An exposed phenylalanine, flanked by a leucine and two valines, marked the site on the target, a GHKL domain-containing protein from Eubacteriales. A 90-residue minibinder covered this hydrophobic patch of strands with its second and third helices and the loop between them. All structures, and all verdicts on binding, were computed rather than measured.

Target sequence: MTEYYRNLAGNTEEIRKFRHDMRYHAQVIDTYLDQGQTLKARDYLKTNIGQLSYRNLIYIEGLPVVSAILSDIQAKCKQLNYRFEPEVYVNYIPMDDDDTSVIIGNILTNALEALKKDNTQDRFILFEIKAAAEVTVISCRNHYIGKLLPKGTLYRTTKSNASNHGYGLNTIQEKTAKYNGLMEITTEHQVFHIQIFLPNNYPQESGNPRKTTTINEETPNYES

Starting binder: MPDYDLADPAEFNRFVAERAPEYEATLDRMEARGNPAVRVLRALLRVAKRIAAAGPTDSPYGIEDDPDQYLTRRDIAEFLITHLERYADQ

In silico complex, binder last:
Amino acid sequence: MTEYYRNLAGNTEEIRKFRHDMRYHAQVIDTYLDQGQTLKARDYLKTNIGQLSYRNLIYIEGLPVVSAILSDIQAKCKQLNYRFEPEVYVNYIPMDDDDTSVIIGNILTNALEALKKDNTQDRFILFEIKAAAEVTVISCRNHYIGKLLPKGTLYRTTKSNASNHGYGLNTIQEKTAKYNGLMEITTEHQVFHIQIFLPNNYPQESGNPRKTTTINEETPNYES
Amino acid sequence: MPDYDLADPAEFNRFVAERAPEYEATLDRMEARGNPAVRVLRALLRVAKRIAAAGPTDSPYGIEDDPDQYLTRRDIAEFLITHLERYADQ
């Protein structure tokens, strides 16, 4: 999954050109924003990156893998006329990039596949990453017309029907457990809702030298 | 599920005071069984205790001096109930 998104970003000429130019464009936009010239920043984006490319590119500081996944999903949703609403309130996730790609990629791919089987008029994916001091939550909601689970059901399955729902729920569960987290799946009012709860601090016994997830940790110049 | 208005600050604080001891006992049993979810559930319970200790506020997030607190009182309480009452033995 991570390799797919890295290859997608690296193999298209349009994506390579975008990455090559990004530092310059970001610098110009930052200058306009620093001067309080929000309309000029928006006009610069429209003129120099293009309407279609701009609308299909999501950038989240500190999260390039998430940015690539969300940009891919946004492009697919636009092509299919699905409403996609990503909201990411964090610049760090307490997981390795490879595992982040697997979890988020599978969540959003499953949501897309569910919408393709859905004949309703309101085909939406609402995606969120938010945090508290000690917990990060990855959440996705999509319209769902299949058989509903009881409210609050924790999805823990080794069932063969996982192969019929897409390839990812068992893998999402395994990766979530690796980080001492929880996966919760509920359905209400024809909405499929998956939430991944992750502790922000790795266990002290692991001694993980990777970036700690506490807000009070020193990070270079990027604290929120 | 107990009859609390979990969005109300005073009722949330009562919920935490009344339920936290049993939740700690449940977490101890889950830890003895090697349940990997114990760490995130303890973290959520600590967040709930911090919110209750800060006292009632008008914010649905309960802690205004933590700029990255994006989980509401209701979110936290419902997750704790789900995993430490409804599904505790799974």

## Variant 1: position 87

The mutation was Y to V at position 87, in helix 3, where tyrosine rested against target G152. Predicted binding was unaffected, and the starting design stayed. Valine only grazed G152, suggesting that this contact contributed little.

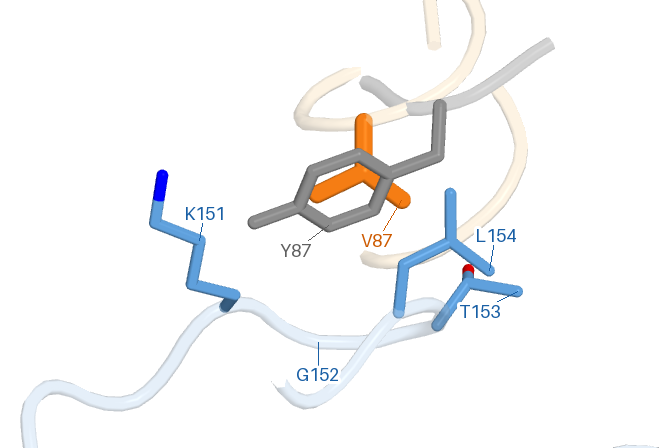
Y to V at position 87 near target K151, G152, T153 and L154, with the old side chain gray, the new one orange and target residues blue. Here and below, any dashes link polar atoms that lie close in one sampled model; a bond that most other predictions lack is treated as absent in the text.

## Variant 2: position 70

Y to H at position 70 altered a loop residue that lay against target Y89 and K130 and shared a backbone hydrogen bond with target A131. The mutation was a large predicted gain and was carried forward. Histidine kept the same contacts, while binder Y87 left target G152, so the contacts did not explain the gain.

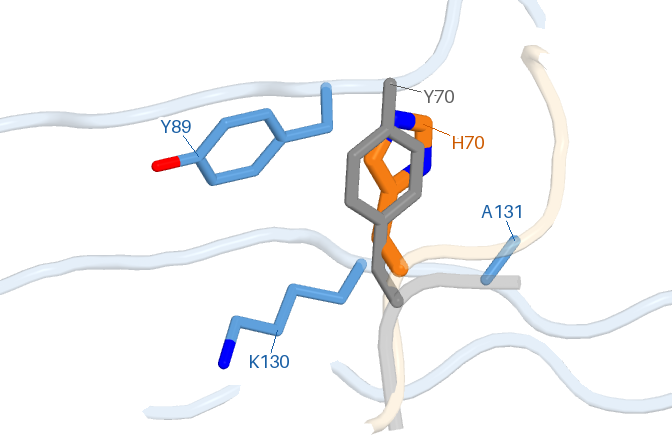
Y to H at position 70, with target Y89, K130 and A131.

## Variant 3: position 69

Q to I at position 69 replaced a loop glutamine that leaned on target A132. For this variant, modelled binding deteriorated sharply. Isoleucine merely brushed target A131 to A133, and binder R39, V40 and R46 each lost packing. A branched side chain may have unseated the loop and disturbed helix 2.

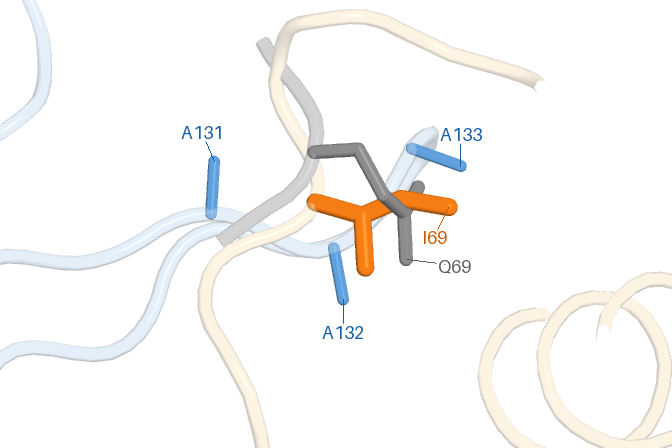
Q to I at position 69, with target A131, A132 and A133.

## Variant 4: positions 43 and 70

A to W at position 43, in helix 2, accompanied H to R at position 70. The alanine had touched target E134, and the histidine target Y89, K130 and A131. Carrying both, the binder was predicted to be far weaker than the best design so far. It could not be placed reliably; either larger side chain might have crowded the interface.

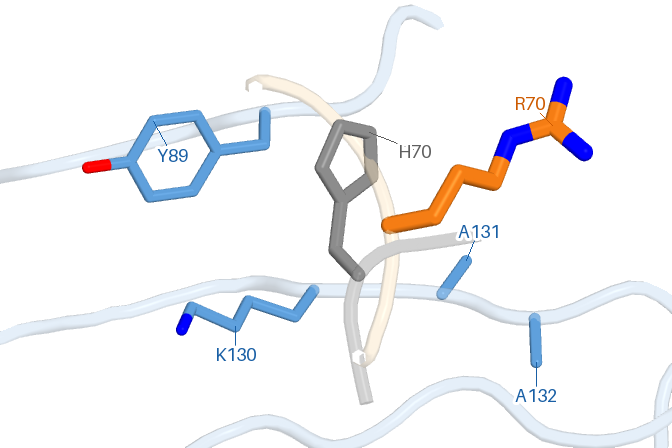
H to R at position 70, with target Y89, K130, A131 and A132.

## Variant 5: position 39

R to Y at position 39 changed a helix 2 residue that met target N180 and P199. Computed binding held about level, and arginine stayed. Tyrosine kept N180 and traded P199 for target P203, so a positive charge seemed unnecessary here.

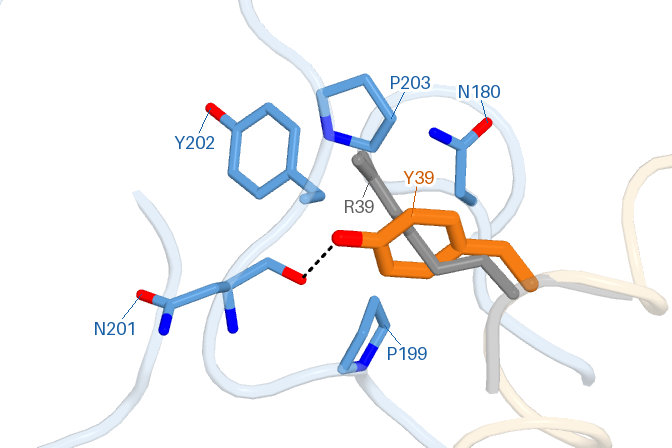
R to Y at position 39, with target N180, P199 and P203.

## Variant 6: position 44

L to D at position 44 replaced a helix 2 leucine that contacted target V135. This was a heavy loss for predicted binding. No dependable arrangement of the complex emerged, plausibly because burying a carboxylate against a nonpolar surface strips away its water without supplying a partner.

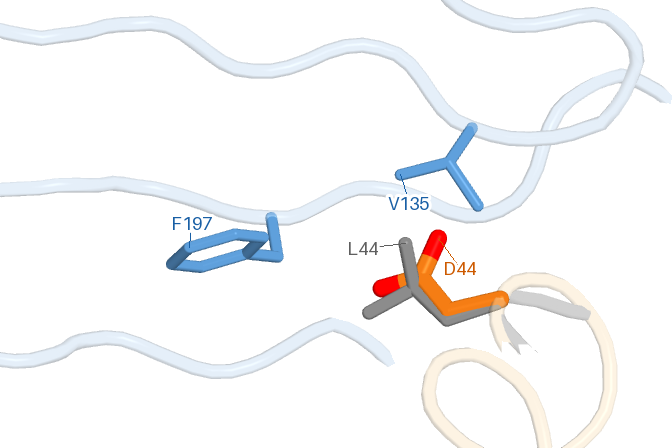
L to D at position 44, overlaid on the earlier design's pose, with target V135 and F197.

## Variant 7: position 46

R to D at position 46 reversed the charge of a helix 2 residue that lay along target E134 in a salt bridge. Binding was expected to deteriorate greatly. Aspartate found no lasting partner, and binder R39 and V40 lost target N180 and L198, respectively. Repulsion had probably replaced attraction at E134.

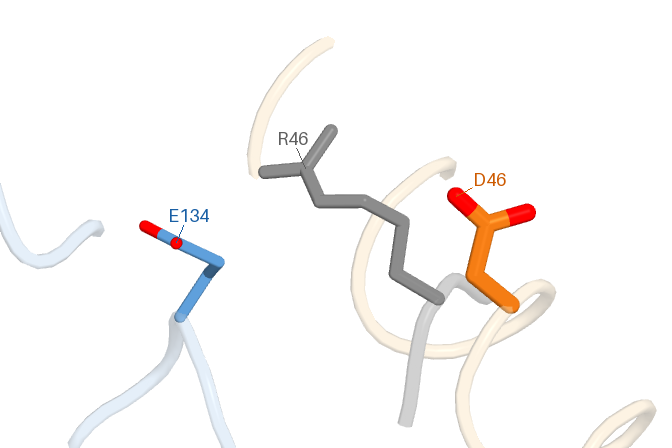
R to D at position 46, with target E134.

## Variant 8: position 69

Q to R at position 69 lengthened the loop side chain beside target A132 and gave it a charge. With it, the modelled binder was much weaker than the best design so far. Arginine lay against target Y89 instead. Like isoleucine, it gave up the close fit to A132, a possible common cause.

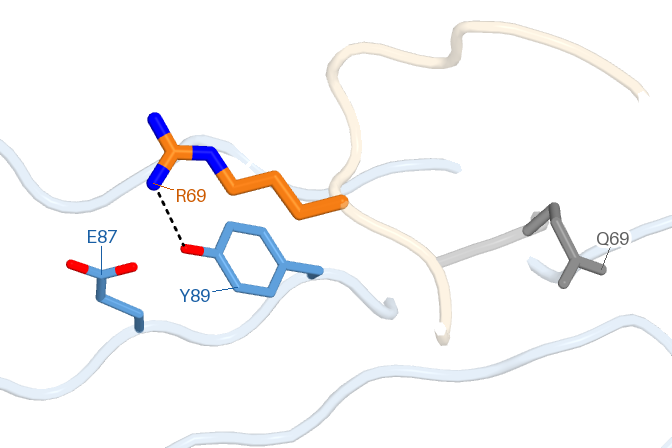
Q to R at position 69, with the old binder overlaid on the new pose, beside target E87 and Y89.

## Variant 9: position 40

V to F at position 40 enlarged a helix 2 residue nestled among target V135, F197, L198 and P199. Predicted binding suffered. The ring additionally reached target G181 and L182, but binder A37, R39 and L44 lost contacts, as though its bulk had propped the helix away.

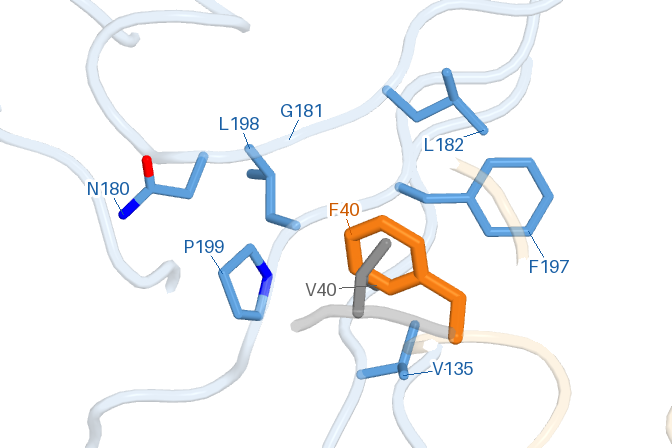
V to F at position 40, with target V135, G181, L182, F197, L198 and P199.

## Variant 10: positions 39 and 41

R to I at position 39 came with L to I at position 41, both in helix 2. The arginine had met target N180 and P199, while the leucine skimmed target L182. The pair was a computed gain, and both mutations were kept.

Binder I39 retained the arginine's partners, and I41 made no consistent contact. Binder L44 reached target F197, while binder A37 and A43 lost their packing. The helix may have settled more favorably, although neither mutation could be credited alone.

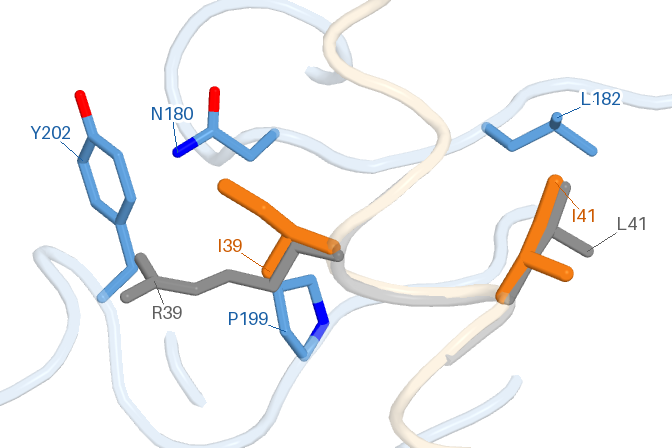
R to I at position 39 and L to I at position 41, with target N180, L182, P199 and Y202.

## Variant 11: position 46

R to D at position 46 was now applied to the updated design, whose arginine still paired with target E134. Predicted binding again fell steeply. Aspartate held no stable contact, and binder V47 lost target A132, reinforcing the inference that the charge pairing mattered.

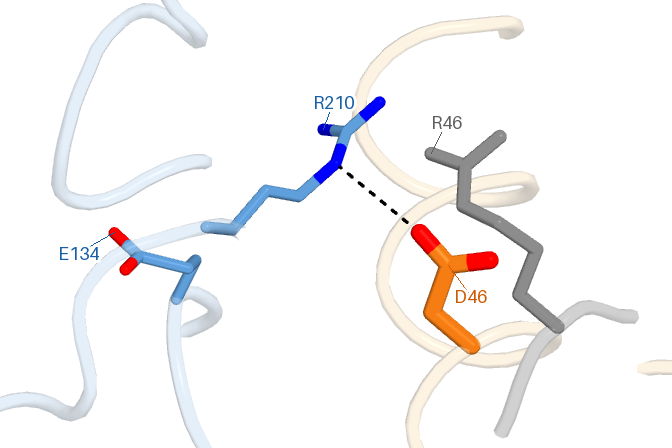
R to D at position 46, with target E134 and R210.

## Variant 12: positions 35 and 71

N to Y at position 35 and L to S at position 71 both fell in loops. The asparagine had no regular target partner, whereas the leucine sat among target K130, A132 and V137. This binder was expected to be far weaker than the best design so far. Its placement was uncertain. Losing leucine's nonpolar bulk seemed the likelier cause, but the mutations were not separated.

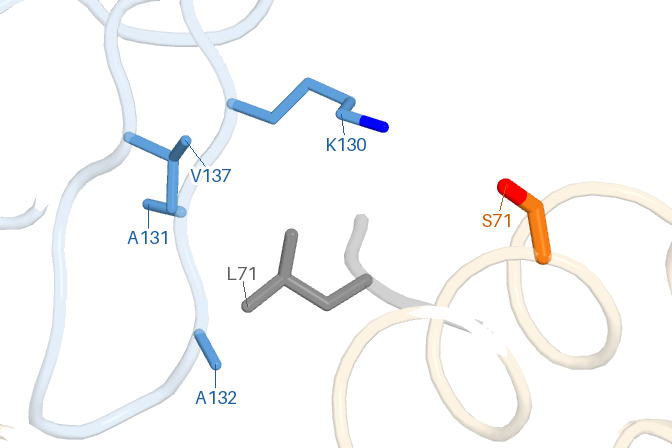
L to S at position 71, overlaid on the earlier design's pose, with target K130, A131, A132 and V137.

## Variant 13: positions 68 and 70

D to G at position 68 was combined with H to Y at position 70. The loop aspartate had grazed target A131 and A132, and the histidine had engaged target Y89, K130 and A131. Modelled binding suffered. Both positions kept their contacts, which left the decline unexplained.

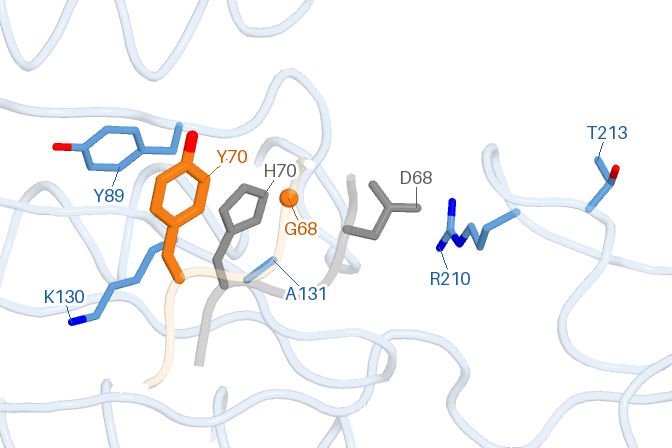
H to Y at position 70 and D to G at position 68, with target Y89, K130, A131, R210 and T213.

## Variant 14: position 68

D to G at position 68 was then made alone, removing the aspartate near target A131 and A132. It was a non-event for predicted binding and was not retained. Glycine lightly touched those residues and target R210 and K211. The preceding loss therefore probably came from restoring tyrosine at position 70.

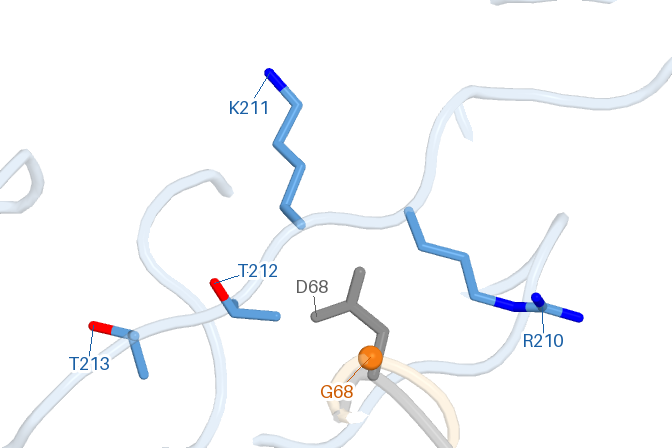
D to G at position 68, with target R210, K211, T212 and T213.

## Variant 15: position 11

E to A at position 11 removed a charge from helix 1, at a residue without sustained target contact. Computed binding persisted essentially unchanged, and glutamate stayed. Alanine also lay outside the interface, presumably the reason it mattered little.

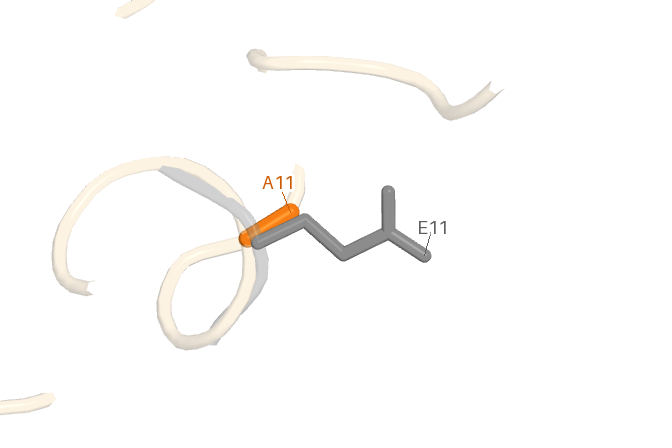
E to A at position 11, with no target residue near enough to draw.

## Variant 16: positions 79 and 87

F to V at position 79 and Y to R at position 87 changed helix 3. The phenylalanine had covered target L182 and F197. The tyrosine by now touched target L154 and formed hydrogen bonds with target G152 and R156. Carrying the pair, the binder was predicted to be weaker than the best design so far.

Valine kept only F197, and arginine had no persistent partner. Binder V40 gained target G181, but binder L44 lost target F197. Removing either ring could have caused the decline, since the tyrosine had gained partners since variant 1.

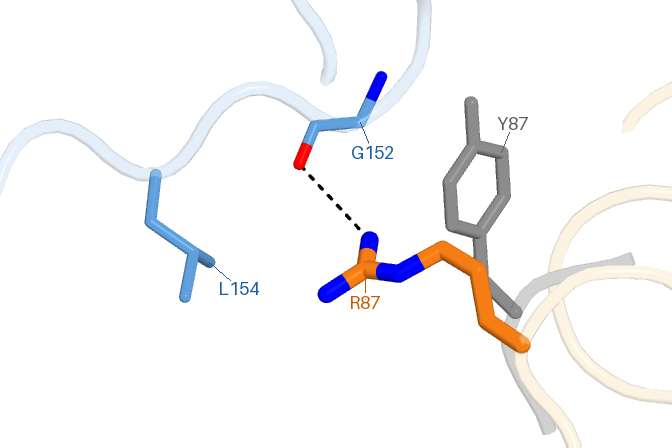
Y to R at position 87, with target G152 and L154.

## Variant 17: position 83

H to L at position 83 replaced a helix 3 histidine that hydrogen-bonded to target R156 and E184 and rested against target R156 and L182. Predicted binding improved, and the mutation was kept.

The binder shifted, with leucine against target L182, E184 and F197. Binder A37, V40 and A43 gained target L182, G181 and E134, respectively. In exchange, V40 lost target V135, binder L44 lost target F197, and binder D75 lost its salt bridge to target K130. Better coverage of the hydrophobic patch may have outweighed the lost polar bonds.

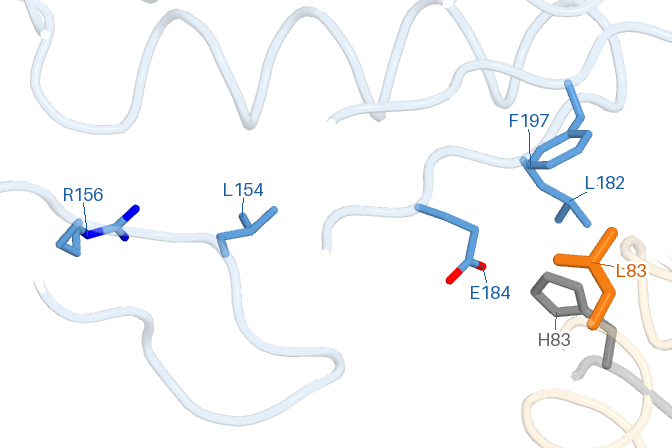
H to L at position 83, with target L154, R156, L182, E184 and F197.

## The design and its site

The best design overall carried Y to H at position 70, R to I at position 39, L to I at position 41 and H to L at position 83. It was predicted to bind far better than the start, through a confidently modelled interface.

Final binder: MPDYDLADPAEFNRFVAERAPEYEATLDRMEARGNPAVIVIRALLRVAKRIAAAGPTDSPYGIEDDPDQHLTRRDIAEFLITLLERYADQ

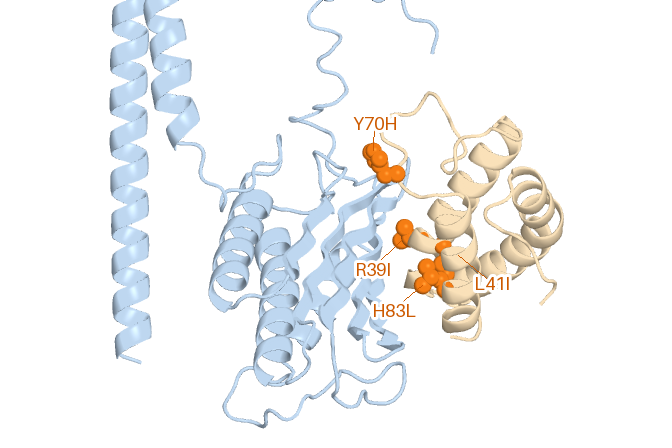
The final complex, with the target pale blue, the binder pale orange and side chains that differ from the start as orange spheres.

The predictions favored well-fitted nonpolar side chains over target V135, V137, L182 and F197: a compact valine at binder position 40, leucines at 44, 71 and 83, and phenylalanine at 79. The evidence for 71 and 79, like that for isoleucines at 39 and 41, came from paired mutations. Around this core, they favored arginine at 46 opposite target E134, glutamine at 69 against target A132, and histidine at 70 beside target Y89 and K130. They argued against an acid at 44 or 46, a bulky ring at 40, and isoleucine or arginine at 69.